# Side-chain changes in a minibinder for tubulin-specific chaperone A

Our target is bacterial tubulin-specific chaperone A.

Target sequence: MTISDRYREITREVRAFVTGLGEGEEGAENRRFREAGKALATLDELREAVGDIPRIKLESSLTPVLLKAHQKLDQARLLFEEAGEEDRAAKAWELEQKIYRLLNDL

Starting binder sequence: GFAAAARFLKEQLASEEPDPRIAEIQEAVEPSIIVSVEGEKMILTDKKTGEVNIISSKEEIDELLEKAYRERDPPLLLVALLFNKAYNLGNQ

Modelled complex:
Amino acid sequence: MTISDRYREITREVRAFVTGLGEGEEGAENRRFREAGKALATLDELREAVGDIPRIKLESSLTPVLLKAHQKLDQARLLFEEAGEEDRAAKAWELEQKIYRLLNDL
Amino acid sequence: GFAAAARFLKEQLASEEPDPRIAEIQEAVEPSIIVSVEGEKMILTDKKTGEVNIISSKEEIDELLEKAYRERDPPLLLVALLFNKAYNLGNQ
């Protein structure tokens, strides 16, 4: 599985997570949902282009995006914990781990 | 090996134009943990507690990463990432 395939898979998983948050509430007015949405938005900026990035530039192109997405997911995770939403906090943590593993493999 | 990684990290931390691959991770770590190099050892110091951890081998970087996963500690994950990047880049 290529780096770009792994990036797209992470983006898809984050999208599934964010989409699931909006189904039961006014997502845009809830900070925990907004922070998760920012993680997705950051990843989406490169989703279409990542396959066109030359291999020599992949690490420098992906690192800042992945770090920002991780930061937003971690902010969301802490807010989910404060709200008592343990399953959502655990999922956010799982996604953060996947982001770190990709960062380590770049 | 690890000696080359420690030297590389030390050079990057002192550089006015560090490699972005190191600099971006260091910026993410800096609010929580002080990273330094002394001799051929990578050192992390927790800013809140003052606790010092000394990393002397690649195996200890791997152990740090596993600890960070186990404890759900994002700053520690970022330090482990930084040390691992320094290891890989310093041995190219």

All the structures and outcomes I describe are computed predictions, not measurements, and real binding may differ.

## 1. L81W

We look first at L81W, and the predicted call is that it greatly reduces binding. In the starting design, our first template, Leu81 sits on the binder's fourth helix and rests against the target's Leu103 and Asn104. With tryptophan there, the model cannot place the binder reliably. My inference is that the double ring is too bulky for this space, and we keep leucine.

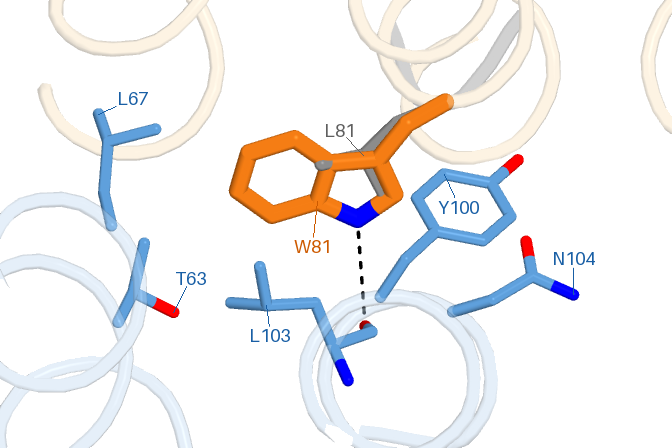
L81W is shown with the old side chain in gray, the new one in orange, and target residues Thr63, Leu67, Tyr100, Leu103 and Asn104 in blue. Dashes in these pictures mark polar contacts in a single prediction; the text follows the consensus of the predictions, so the two can differ.

## 2. L81A

In this model, L81A appears to leave the binder far worse at binding the target. Alanine trims the same side chain to a methyl group, and again no dependable complex emerges. It probably falls short of the target's Leu103 and Asn104, so an underfilled space may be as costly as a crowded one. The template stays.

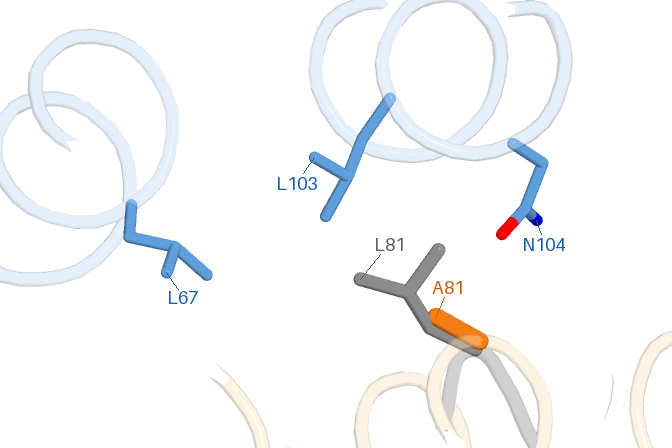
L81A is shown beside target residues Leu67, Leu103 and Asn104.

## 3. K85I

I'd call K85I a predicted loser for binding the target. The binder's Lys85, a turn further along the fourth helix, forms a salt bridge with the target's Glu59 and a hydrogen bond to the backbone of its Leu103. Isoleucine's side chain can do neither, which may be why the binder's placement becomes uncertain. We keep lysine.

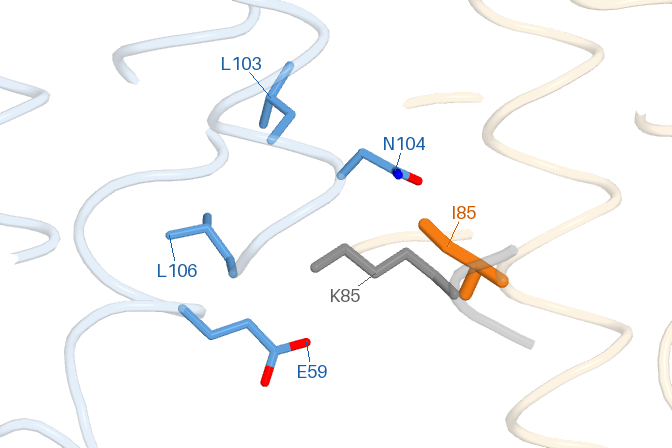
K85I appears with target residues Glu59, Leu103, Asn104 and Leu106.

## 4. K85W

Next we look at K85W, and the prediction is that it reduces binding. Tryptophan offers a broad surface and a hydrogen bond donor, but it has no positive charge to pair with the target's Glu59. The model finds no convincing arrangement, suggesting that bulk cannot stand in for the salt bridge. The template is unchanged.

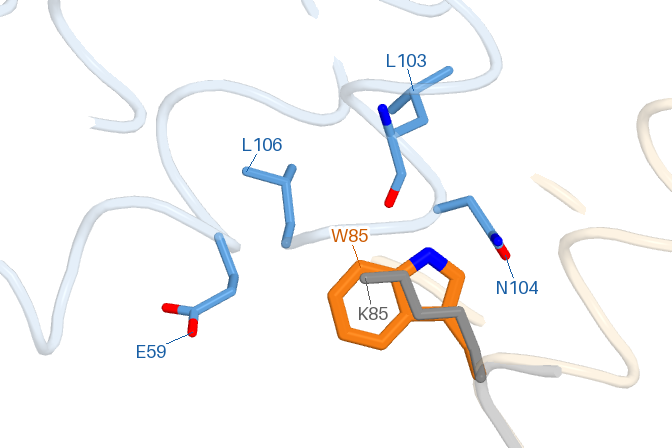
K85W is drawn among target residues Glu59, Leu103, Asn104 and Leu106.

## 5. L81F

In this model, L81F appears to make the binder worse at binding the target. Phenylalanine is hydrophobic like leucine, yet the fit against the target's Leu103 and Asn104 gives way to an uncertain complex. The penalty is milder than with the larger tryptophan, as we might expect if room is limited. Leucine stays.

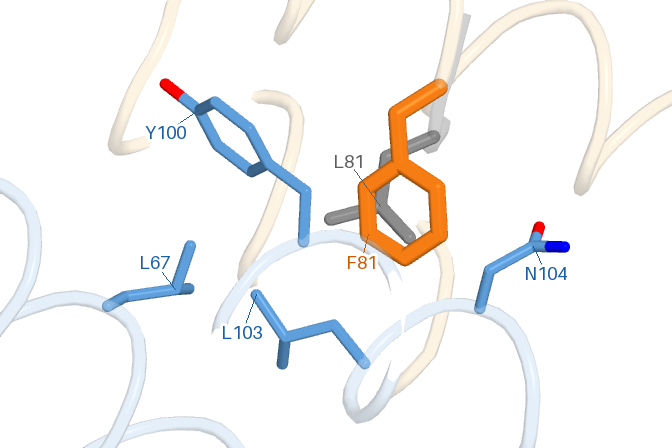
L81F is shown with target residues Leu67, Tyr100, Leu103 and Asn104.

## 6. L81V

I'd call L81V neutral for predicted binding. Valine keeps the contact with the target's Asn104 and gives up the one with Leu103, at no clear cost. Taking these substitutions together, I infer that binder position 81 suits a medium-sized, branched aliphatic side chain. With nothing gained, we don't carry valine forward.

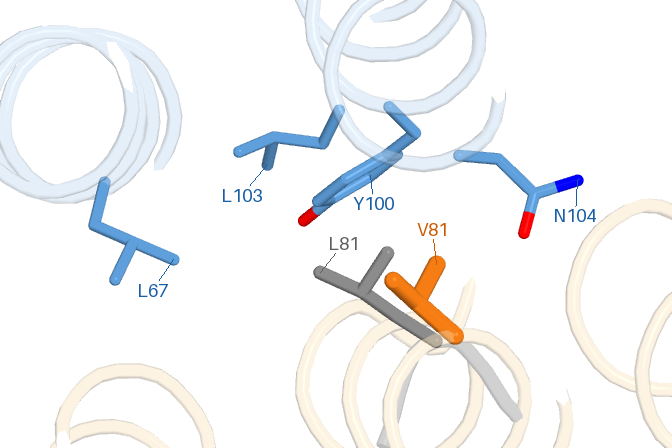
L81V appears beside target residues Leu67, Tyr100, Leu103 and Asn104.

## 7. I25E+K85I

Now we look at I25E+K85I, and the predicted call is a large loss of binding. Ile25, on the binder's second helix, only grazes the target's Leu67. This variant puts a negative charge near that hydrophobic residue while removing the lysine that pairs with the target's Glu59, and it yields no trustworthy complex. It fares worse than K85I alone, which suggests that the glutamate adds its own penalty. We take neither mutation.

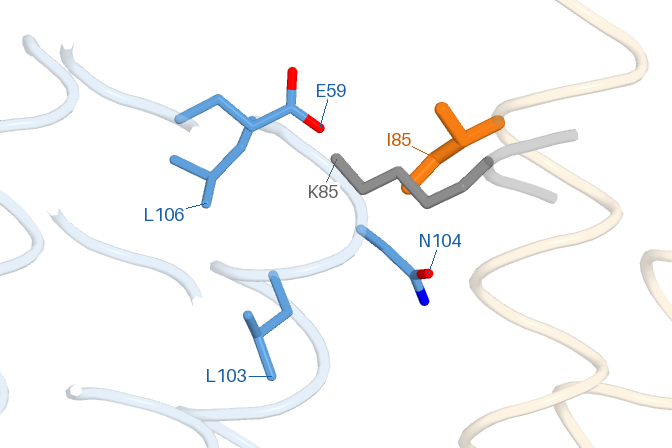
K85I, with the I25E+K85I variant laid onto the template's pose, is shown near target residues Glu59, Leu103, Asn104 and Leu106.

## 8. I25K

In this model, I25K appears to leave the binder much worse at binding the target. The charge near the target's Leu67 is now positive, and the binder again has no reliable placement. Losing such a light contact hardly explains so large an effect. Perhaps Ile25 also supports the binder's own fold, where burying either charge would be costly. We keep isoleucine.

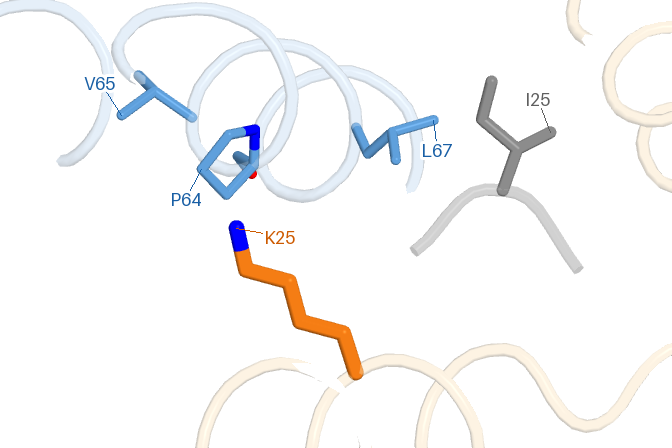
I25K, superimposed on the template's pose, is shown with target residues Pro64, Val65 and Leu67.

## 9. L77W

On the prediction, I'd call L77W neutral for binding the target. Leu77, on the binder's fourth helix, lies against the target's Trp93 and Tyr100. Tryptophan keeps those neighbors, reaches the target's His70, Glu96 and Gln97, and adds a backbone hydrogen bond with Tyr100. So there seems to be room for a large ring here, but more contacts need not mean a better design. The template keeps leucine.

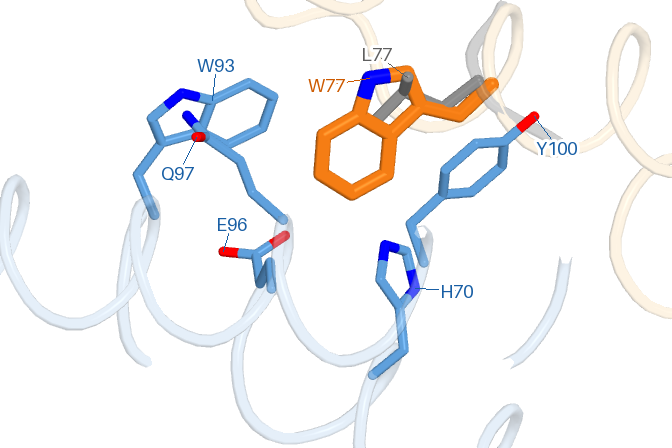
L77W is drawn with target residues His70, Trp93, Glu96, Gln97 and Tyr100.

## 10. E24Q+L81F

We turn to E24Q+L81F, which is predicted to reduce binding. Glu24, on the binder's second helix, leans on the target's Pro64, and glutamine keeps its shape while removing the charge. The complex is uncertain, as it is with L81F alone, and the setback is similar. Crowding near the target's Leu103 and Asn104 could account for that, so we learn little about E24Q itself. Neither mutation goes forward.

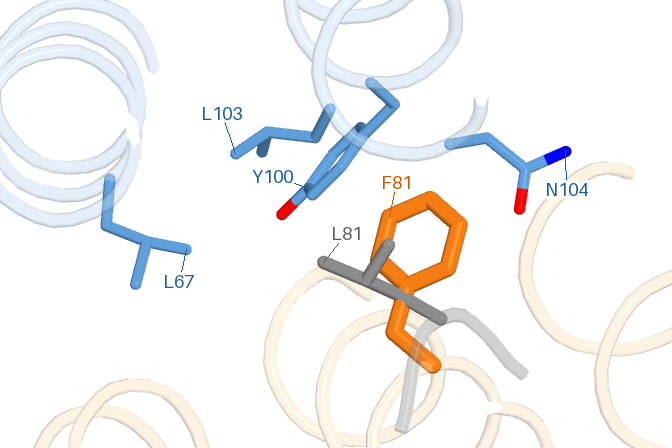
L81F, from the E24Q+L81F variant, appears with target residues Leu67, Tyr100, Leu103 and Asn104.

## 11. L78Q

In this model, L78Q appears to weaken binding to the target. Leu78, on the binder's fourth helix, makes only glancing contact with the target's Leu67, yet with glutamine the model cannot settle on a bound arrangement. I suspect that a polar amide is poorly satisfied in these hydrophobic surroundings. The template stands.

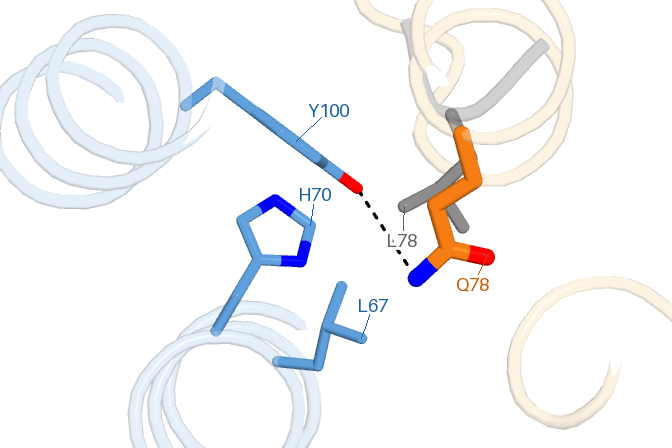
L78Q is shown beside target residues Leu67, His70 and Tyr100.

## 12. K85L

I'd call K85L a heavy loser for predicted binding. Leucine cannot reproduce lysine's salt bridge to the target's Glu59 or its hydrogen bond to the Leu103 backbone, and the docking becomes unreliable. Isoleucine, tryptophan and leucine differ in shape but all lack a charge, so that is the likeliest common cause. Lysine stays.

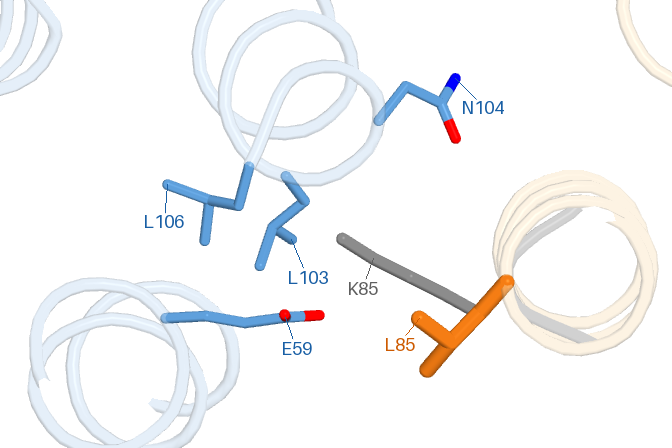
K85L, overlaid on the template's pose, is shown with target residues Glu59, Leu103, Asn104 and Leu106.

## 13. D73S

Here we look at D73S, and the predicted call is that it greatly enhances binding. Binder residue 73 lies in the loop just before the fourth helix, and it only brushes the target's Trp93, whether it is aspartate or serine. Its own contacts therefore don't explain the result.

The changes come elsewhere. The binder's Pro74 now meets the target's Arg77, its Leu77 reaches the target's Gln97, and its Leu78 settles against the target's His70. Meanwhile, the binder's Arg21 loses its salt bridge with the target's Glu59. My reading is that a smaller, uncharged loop residue lets the start of the helix sit closer to the target. This variant becomes the template.

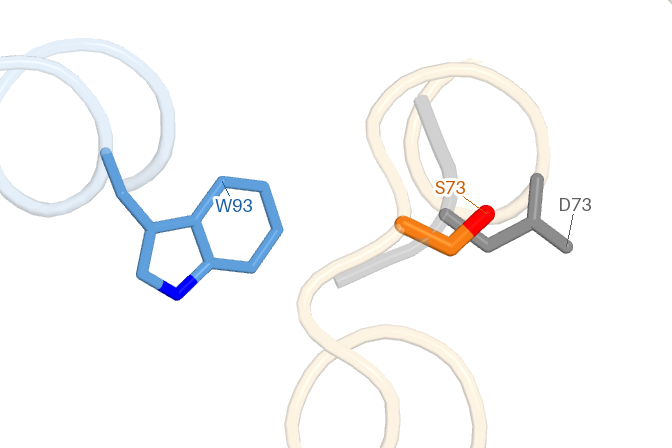
D73S is drawn next to the target's Trp93.

## 14. L65E

In this model, L65E appears to leave the binder better at binding the target. In the new template, Leu65 on the binder's third helix touches the target's Tyr100. Glutamate preserves that contact and adds a hydrogen bond to the same residue. Tyrosine has both a nonpolar ring and a polar hydroxyl, so a short carbon chain ending in an acceptor plausibly suits it better than leucine does. L65E joins D73S in the template.

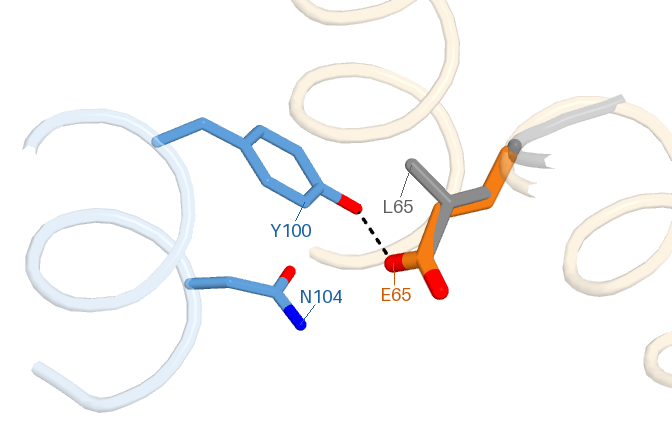
L65E appears with target residues Tyr100 and Asn104.

## 15. P74A+N88K

I'd call P74A+N88K a predicted winner for binding the target. Pro74, at the start of the binder's fourth helix, contacts the target's Asp74, Arg77, Trp93 and Glu96, and alanine retains only Asp74. Further along that helix, Asn88 has no lasting contact with the target, while lysine just reaches the target's Leu106.

Elsewhere, the binder's Arg72 gains a backbone hydrogen bond with the target's Arg77, and the binder's Asn84 gains a hydrogen bond to the target's Tyr100. The binder's Leu77 lets go of the target's Gln97. A small shift of the helix may be trading packing for hydrogen bonds, but I can't credit either mutation alone. Both enter the template.

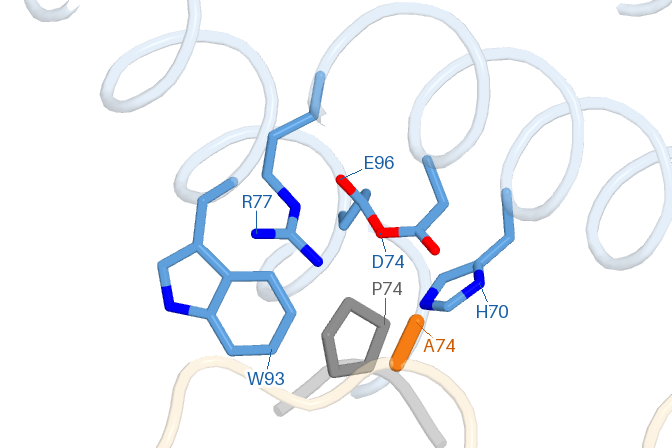
P74A, from the P74A+N88K variant, is shown with target residues His70, Asp74, Arg77, Trp93 and Glu96.

## 16. A28V

We look now at A28V, and the predicted call is essentially no change in binding. Ala28, on the binder's second helix, skims the target's Leu67. Valine makes fuller contact with it and also reaches the target's Gln71. As with L77W, the extra packing brings no clear benefit, and the contacts don't tell us why. We keep alanine.

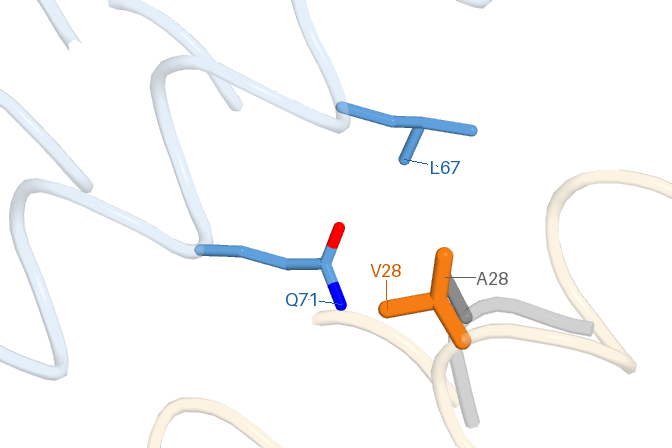
A28V is drawn beside target residues Leu67 and Gln71.

## What this target wants from a binder

The best design in this series carries L65E+D73S+P74A+N88K. It is predicted to bind far better than the starting design, and the model is confident about its interface.

Final binder sequence: GFAAAARFLKEQLASEEPDPRIAEIQEAVEPSIIVSVEGEKMILTDKKTGEVNIISSKEEIDELEEKAYRERSAPLLLVALLFNKAYKLGNQ

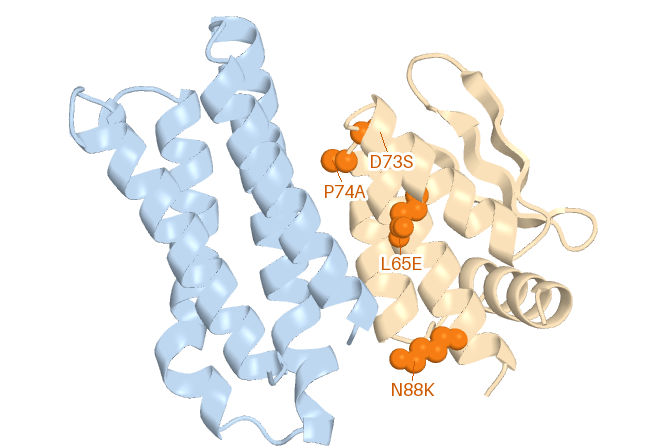
The whole final complex is shown with the target in pale blue, the binder in pale orange, and the side chains changed by L65E+D73S+P74A+N88K as orange spheres.

The predictions favor an interface carried by hydrophobic side chains on the binder's fourth helix. Leu77 covers the target's Trp93 and Tyr100, Leu78 meets its His70, and Leu81 fits against its Tyr100, Leu103 and Asn104. Binder position 77 tolerates tryptophan, whereas position 81 prefers leucine or valine.

Around that core, they favor matched polar partners. The binder's Lys85 supplies a positive charge for the target's Glu59, and its Glu65 and Asn84 hydrogen bond to the target's Tyr100, with Asn84 also bonding to the target's Asn104. They also favor serine over aspartate at binder position 73, the largest gain here, and Ala74 together with Lys88.

What they advise against in the binder is an aromatic ring or alanine at 81, a hydrophobic replacement at 85, a charge at 25 and a polar side chain such as glutamine at 78. Enlarging a side chain to touch more of the target, as at 28 or 77, brings no predicted advantage by itself.